The target is a bacterial N-acetyltransferase, or possibly one domain of it.

Target sequence: MSDETVRNNPAKGRFELEIDGSLALAEYVLSDGVMVFTHTESPPALQGRGAASRLIHGALLQARDQGLKVRATCSFVVAYLKRHPEFADIEG
Starting binder, a 66-residue minibinder: DNDIFSEDFLRDLFGDFRRLMRRRGIRSRRGRRAAMEDFINFFADMVGLDDDERNRIRRFFRRRLS

Co-folded model of the target and the binder:
């Protein structure tokens, strides 16, 4: 079943977005109320469809809703945060 | 400088790309080029880069991918 919403998979430490059987993911580690994004992946089939942006946007909204702070070692998420100052309140 | 086109950031971005190539065992010239394009396109899609911005990153990578 295709689920086009961003889903947290805490057992695997990652957010997931599945579109038409293709899976984009953003991995994290969670420690002391800080979610650190460490890796992102998306198959080429999802390029140009806004999937990568939707994935990380949804992940950051969910982290905010849980009262978490976020950090990133993955350069992709670092760049996303720099260009989206609306999430500056949760950077920690 | 926290600009995503700063030398420091672009070096970090390229470092992530190199780690990806190592994780996937990509060794051939053709394979490295294909991986580079996929990596840059995924980055551009996530961040919302226009064509000029994407080309700036591509140029930085090409200079270093030899």
């Amino acid at each position: 079943m295709s689920d086009e919403t961003v889903r947290n998979n805490p057992a695997k430490g990652r957010f997931e977005l599945e579109i038409d059987g293709s899976l984009a993911l953003a991995e994290y580690v969670l420690s002391d109320g800080v979610m650190v994004f460490t890796h992102t992946e998306s198959p080429p089939a999802l390029q140009g469809r806004g999937a990568a942006s939707r994935l990380i946007h949804g992940a950051l909204l969910q982290a905010r809703d849980q009262g978490l702070k976020v950090r990133a070692t993955c350069s992709f998420v670092v760049a996303y945060l720099k260009r989206h100052p609306e999430f500056a309140d949760i950077e920690g | 400088d926290n600009d995503i086109f700063s030398e420091d950031f672009l070096r970090d971005l390229f470092g992530d790309f190199r780690r990806l190539m190592r994780r996937r065992g990509i060794r051939s010239r053709r394979g490295r080029r294909a991986a580079m394009e996929d990596f840059i396109n995924f980055f551009a899609d996530m961040v919302g880069l226009d064509d000029d911005e994407r080309n700036r990153i591509r140029r930085f990578f090409r200079r270093r991918l030899s």

Everything below, structures and outcomes alike, is computed by a structural model; the effects are plausible predictions that nobody has checked by measurement.

Round 1 carries the mutation V47→L. V47 sits in the binder's helix 2 and lies against the target's A79 and R83. Predicted binding is improved, so V47→L becomes the current lead. L47 touches the same two target residues, while the binder's E53 loses its salt bridge with R83. Leucine is larger than valine and just as greasy, so it probably covers this patch more fully.

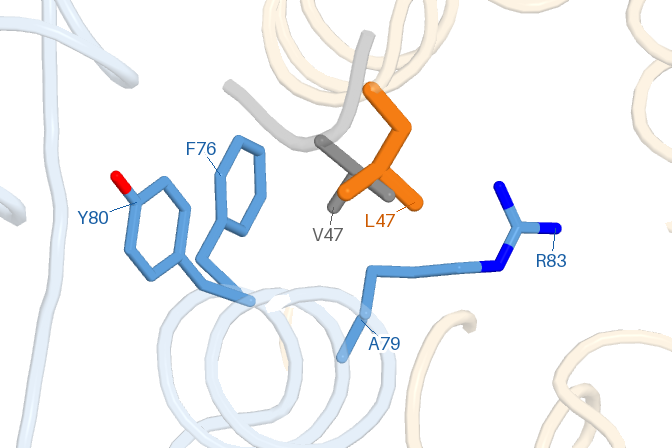
V47→L in close-up, with the old side chain in gray, the new one in orange and the target's F76, A79, Y80 and R83 in blue. These views use one predicted model apiece and draw its polar contacts as dashes; some don't hold up in repeat predictions, and the text doesn't count them.

Round 2 combines two mutations in helix 1 of the binder, L13→S and D16→E. In the current lead, L13 rests against the target's S75 and also hydrogen-bonds it through its own backbone. D16 uses its side chain to hydrogen-bond S75, including that residue's backbone. Predicted binding is strongly reduced, and the lead is kept. E16 retains the hydrogen bonds of D16, but S13 has only slight contact with S75. The loss of a greasy side chain at 13 may contribute, though the pair doesn't separate the two effects.

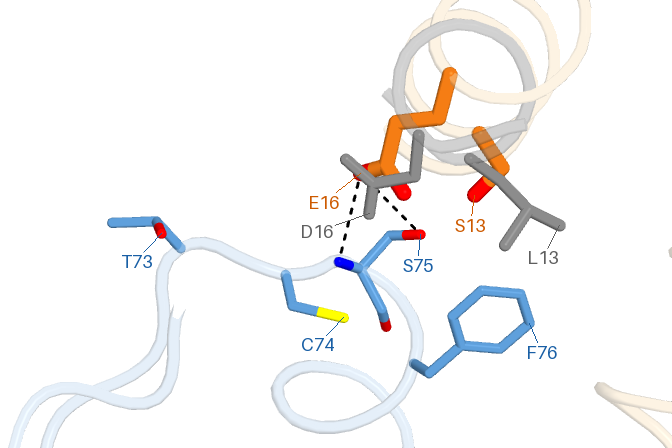
L13→S and D16→E in close-up, with the target's T73, C74, S75 and F76.

Round 3 changes D16 alone, to glycine: D16→G. The aspartate being replaced is the one whose side chain hydrogen-bonds the target's S75. Predicted binding is reduced, and the lead still carries D16. G16 has no lasting contact with the target, and the binder's I4 also loses its contact with R83. Glycine has no side chain to replace the aspartate's hydrogen bonds, which is the likely reason for the drop.

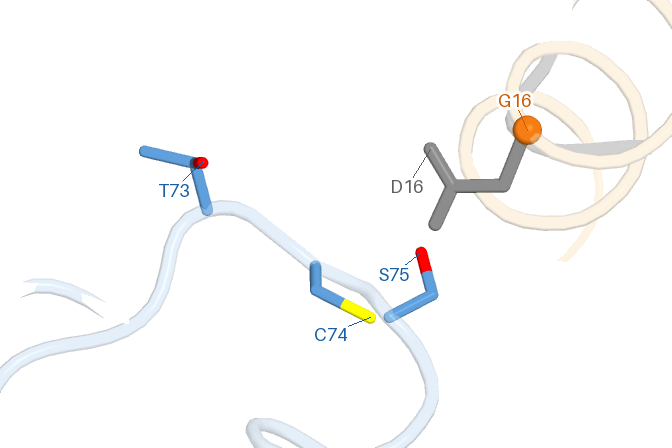
D16→G in close-up, beside the target's T73, C74 and S75.

Round 4 brings D45→E, in helix 2 of the binder. D45 reaches the target's 47–50 loop, where its side chain hydrogen-bonds the backbone of G48. Predicted binding is improved, and D45→E joins V47→L in the current lead. E45 hydrogen-bonds the backbone of G48, R49 and G50, and also rests against both glycines. Glutamate keeps the negative charge on a longer side chain, which probably lets it engage more of the loop. Elsewhere, the binder's R23 gains a salt bridge with the target's E41.

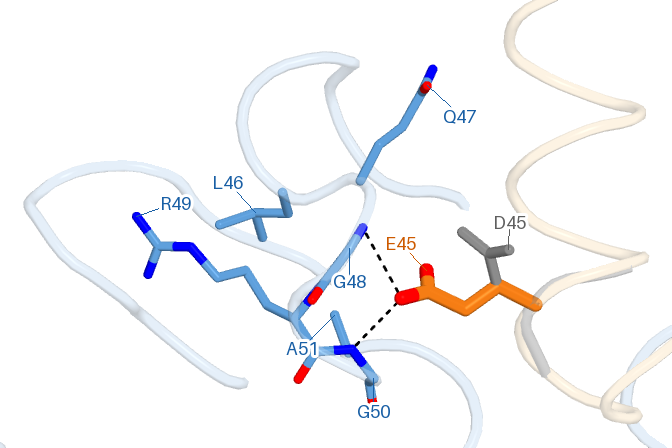
D45→E in close-up, facing the target's loop residues L46, Q47, G48, R49, G50 and A51.

Round 5 tests D38→H, near the start of helix 2. D38 lies against the target's P44 and hydrogen-bonds Q47. Predicted binding is unchanged, so the mutation isn't carried forward. H38 makes more contacts than D38 did: it keeps P44 and Q47, adds P43, and hydrogen-bonds the backbone of S42. The contacts don't explain why these additions bring no gain.

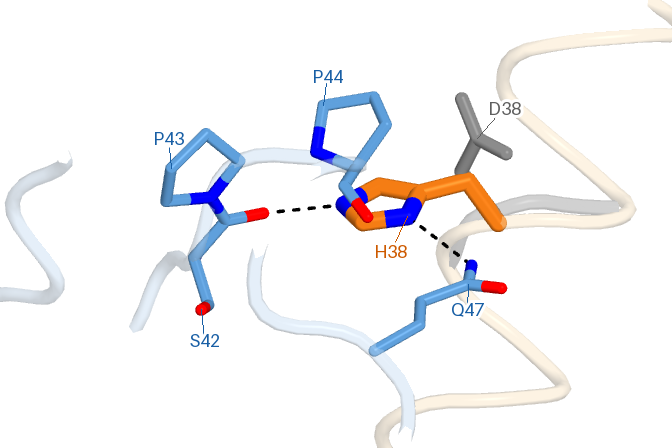
D38→H in close-up, with the target's S42, P43, P44 and Q47.

Round 6 has F39→Y, one position further along helix 2. F39 rests against the target's F76. Predicted binding is about the same, and the lead keeps F39. Y39 holds the same contact, as might be expected when one aromatic ring replaces another. The salt bridge between the binder's R23 and the target's E41 disappears, without a visible cost.

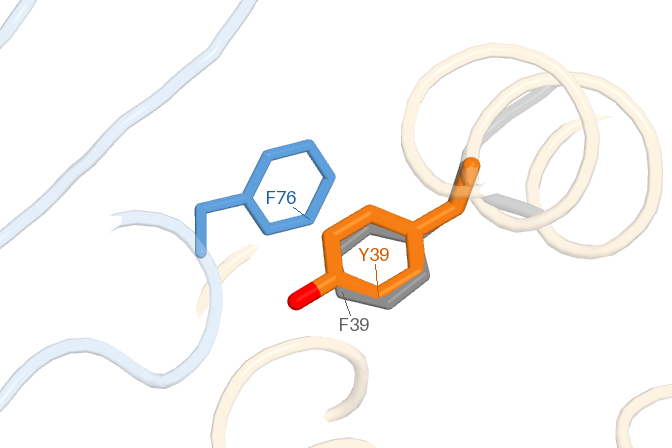
F39→Y in close-up, against the target's F76.

Round 7 pairs D16→A with R24→L, both in helix 1 of the binder. D16 hydrogen-bonds the target's S75, and R24 forms a salt bridge with E41. Predicted binding is strongly reduced, and neither mutation is kept. A16 hardly reaches S75, L24 has no stable contact, and the neighboring D12 and L13 lose their backbone hydrogen bonds to S75. Both replacements remove a charged side chain that was bonded to the target, a likely cause of the drop, but their shares can't be told apart.

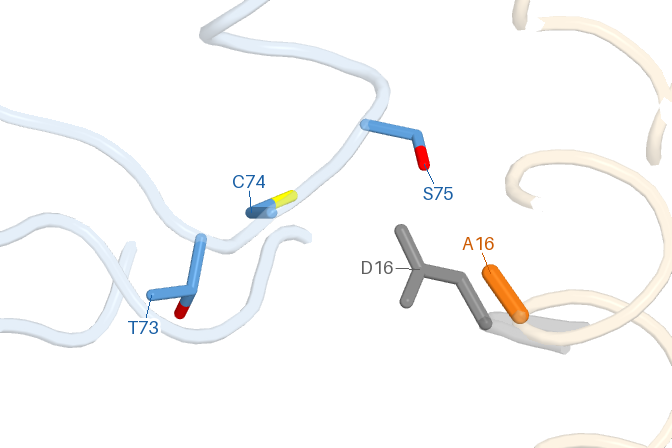
D16→A in close-up, near the target's T73, C74 and S75.

Round 8 joins L13→I in helix 1 to E45→R in helix 2. L13 lies against the target's S75 and F76 and hydrogen-bonds S75 through its backbone, while E45 holds the backbone of G48, R49 and G50. Predicted binding is strongly reduced, and the lead stands. The model finds no dependable placement for this variant, so its new contacts can't be read. Reversing the charge at 45, close to the target's own R49, is a plausible source of trouble, but L13→I may matter too.

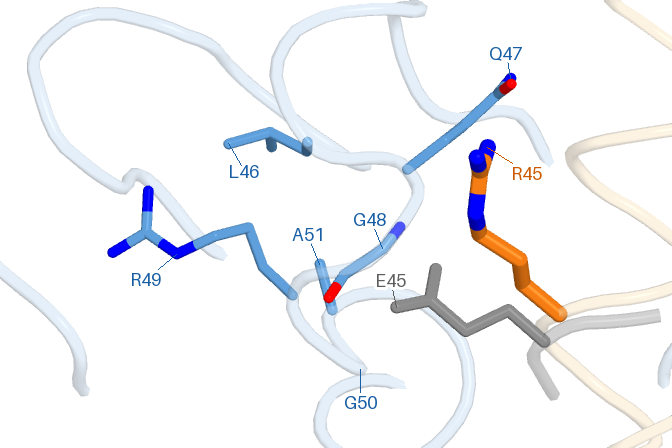
E45→R in close-up, at the target's L46, Q47, G48, R49, G50 and A51.

Round 9 turns to D12→L, in helix 1. D12 meets the target only through a hydrogen bond from its backbone to S75. Predicted binding is unchanged, and D12 stays in the lead. L12 gives up that bond and lies against S75 and V78 instead. The new greasy contact may roughly offset the lost hydrogen bond.

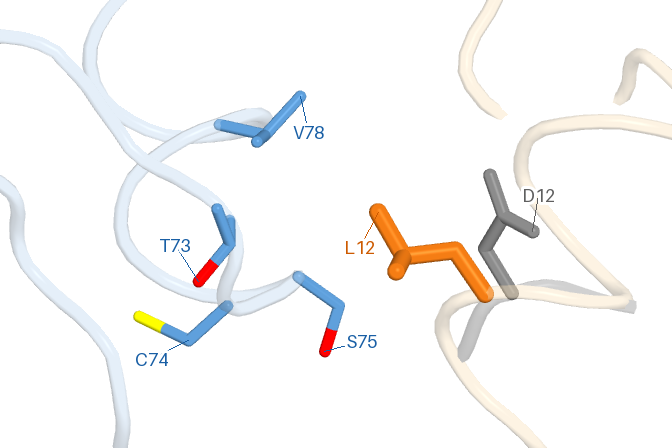
D12→L in close-up, with the target's T73, C74, S75 and V78.

Round 10 makes two mutations, R24→H in helix 1 and F42→N in helix 2. R24 forms a salt bridge with the target's E41. F42 spreads over T40, E41, S42, A51, A52 and F76. Predicted binding is improved, and both mutations enter the current lead beside V47→L and D45→E. H24 still hydrogen-bonds E41. N42 touches far less than F42 did, keeping F76 and hydrogen-bonding the backbone of S42. A polar side chain may suit the polar residues around S42, but the gain belongs to the pair and can't be assigned to either mutation.

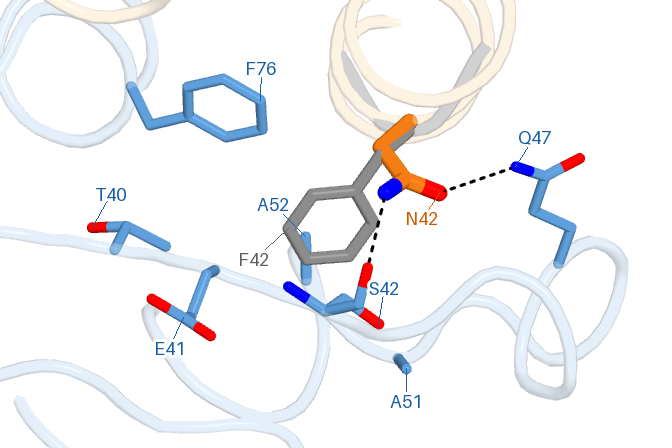
F42→N in close-up, among the target's T40, E41, S42, Q47, A51, A52 and F76.

Round 11 is M46→Y, in helix 2 of the binder. M46 lies among the target's A52, S53, F76 and Y80. Predicted binding is strongly reduced, and M46 remains. On paper Y46 does more, keeping all four contacts, adding I56 and hydrogen-bonding the backbone of F76. The contacts therefore don't account for the result; tyrosine's bulk and rigidity may fit poorly here.

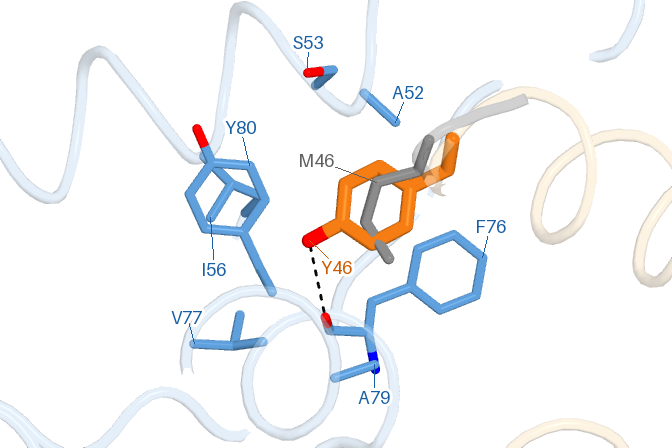
M46→Y in close-up, with the target's A52, S53, I56, F76, V77, A79 and Y80.

Round 12 returns to helix 1 with D16→R. D16 still hydrogen-bonds the target's S75, including its backbone. Predicted binding is strongly reduced, and the lead keeps its aspartate. The model can't place this variant reliably against the target. Arginine is both larger than aspartate and opposite in charge, so it is unlikely to take over the same role.

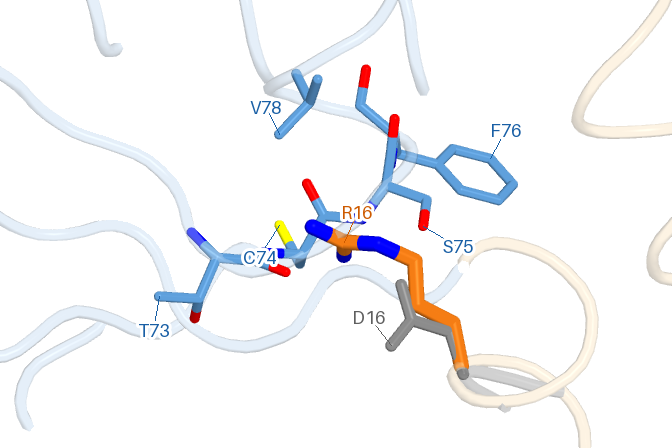
D16→R in close-up, the variant laid onto the earlier design's pose, with the target's T73, C74, S75, F76 and V78.

Round 13 concerns N2→D, in the loop before helix 1. N2 rests against the target's K82. Predicted binding is about the same, and N2 is retained. D2 has no lasting contact with the target, despite a charge opposite to that of K82. The contact at this end of the binder seems to count for little.

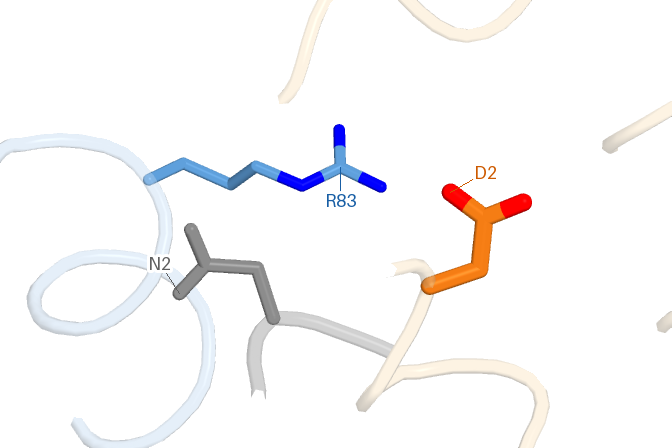
N2→D in close-up, the old binder laid onto the new pose, with the target's R83.

Round 14 revisits position 38 with D38→M. In the current lead, D38 touches the target's P44 and hydrogen-bonds Q47 through its backbone. Predicted binding is unchanged, and the lead stays with D38. M38 keeps both contacts. Since the hydrogen bond comes from the binder's backbone, it needn't depend on which side chain is present.

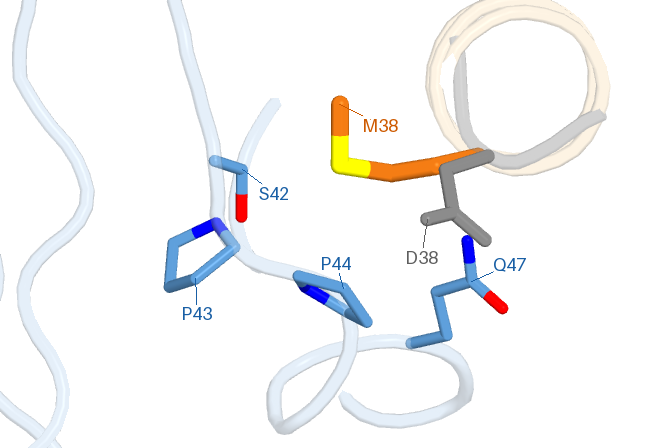
D38→M in close-up, with the target's S42, P43, P44 and Q47.

Round 15 introduces L20→Y, in helix 1. L20 rests against the target's E41. Predicted binding is level with the lead, which keeps L20. Y20 holds the same contact, while the binder's R19 and R23 pick up hydrogen bonds to H39, and R19 another to the backbone of T38. Why these extra bonds bring no gain isn't clear from the contacts.

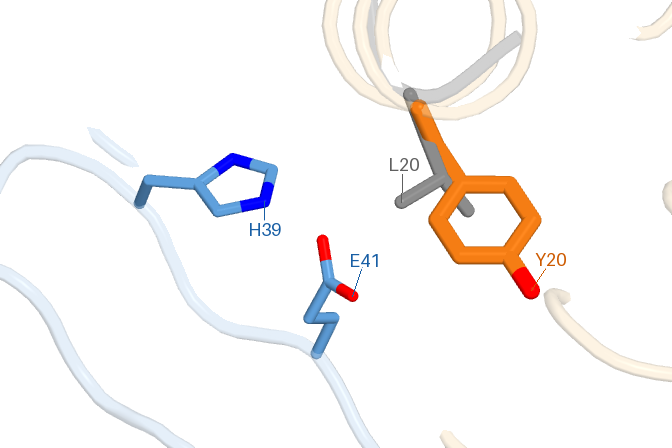
L20→Y in close-up, near the target's H39 and E41.

Round 16 couples R23→L in helix 1 with E45→R in helix 2. R23 forms a salt bridge with the target's E27 and lies against H39; E45 hydrogen-bonds the backbone of G48, R49 and G50. Predicted binding is strongly reduced, and neither mutation is adopted. Again the model gives no trustworthy placement. R23→L removes a charge that pairs with E27, and E45→R reverses one beside R49; either could be responsible.

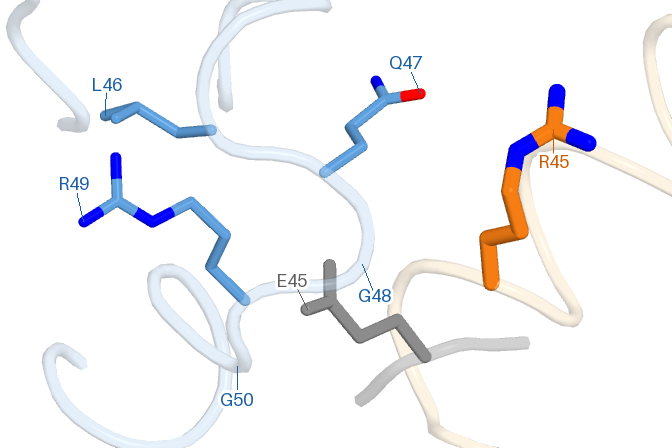
E45→R in close-up, at the target's L46, Q47, G48, R49 and G50.

Round 17 combines E45→D with M46→L, neighbors in helix 2. E45 holds the backbone of G48, R49 and G50, and M46 lies among A52, S53, F76 and Y80. Predicted binding is unchanged, and the lead keeps E45 and M46. D45 hydrogen-bonds only the backbone of G48, while L46 retains every contact of M46. Leucine is flexible and greasy like methionine, which may be why it is tolerated, though the pair could also hide small opposing effects.

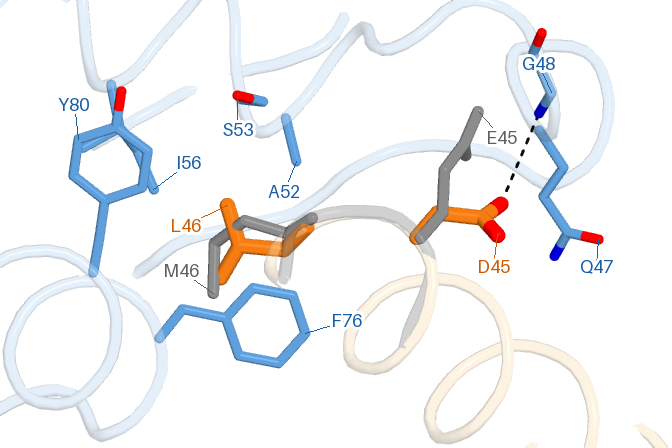
E45→D and M46→L in close-up, with the target's Q47, G48, A52, S53, I56, F76 and Y80.

The best design overall is therefore the lead from round 10, carrying V47→L, D45→E, R24→H and F42→N. Its predicted binding is strongly improved over the starting binder, and the model is confident of its interface.

Final binder: DNDIFSEDFLRDLFGDFRRLMRRHGIRSRRGRRAAMEDFINNFAEMLGLDDDERNRIRRFFRRRLS

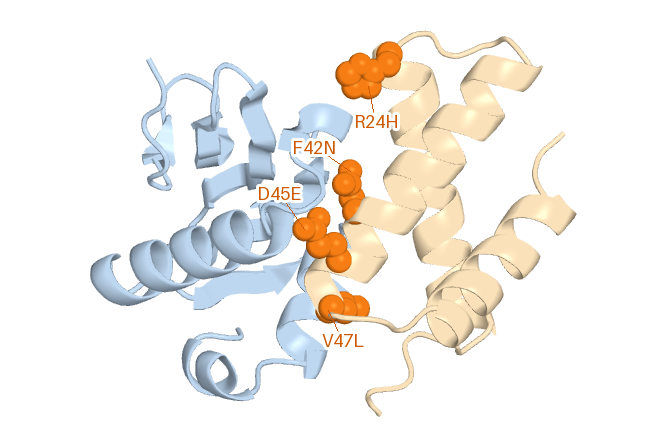
The whole final complex, with the target in pale blue, the binder in pale orange and the side chains that differ from the start as orange spheres.

For this target, the predictions favor a binder with an acid facing S75, a greasy strip along F76 to R83, and another acid at the 48–50 loop. Position 16 is the most demanding: glycine alone lowers predicted binding, arginine alone lowers it strongly, and alanine does badly alongside R24→L. Glutamate there keeps the hydrogen bonds, but it was seen only with L13→S, so its own effect is open. At 13, leucine is the safer choice, since both replacements failed in company with another mutation.

Position 47 favors leucine over valine. Position 46 accepts methionine, and apparently leucine, but not tyrosine, so extra contacts don't guarantee a gain. Position 45 suits an acid. Glutamate improves on aspartate in one round, yet the return to aspartate with M46→L costs nothing visible, so the preference for length is modest. Arginine at 45 is best avoided, although both of its failures came with a second mutation.

Near E41, histidine at 24 and asparagine at 42 work as a pair, with their separate shares unknown. Keeping R23 near E27 and H39 is prudent but not proven. Positions 2, 12, 20, 38 and 39 tolerate the changes tried, which makes them better places to adjust other properties than to seek stronger predicted binding.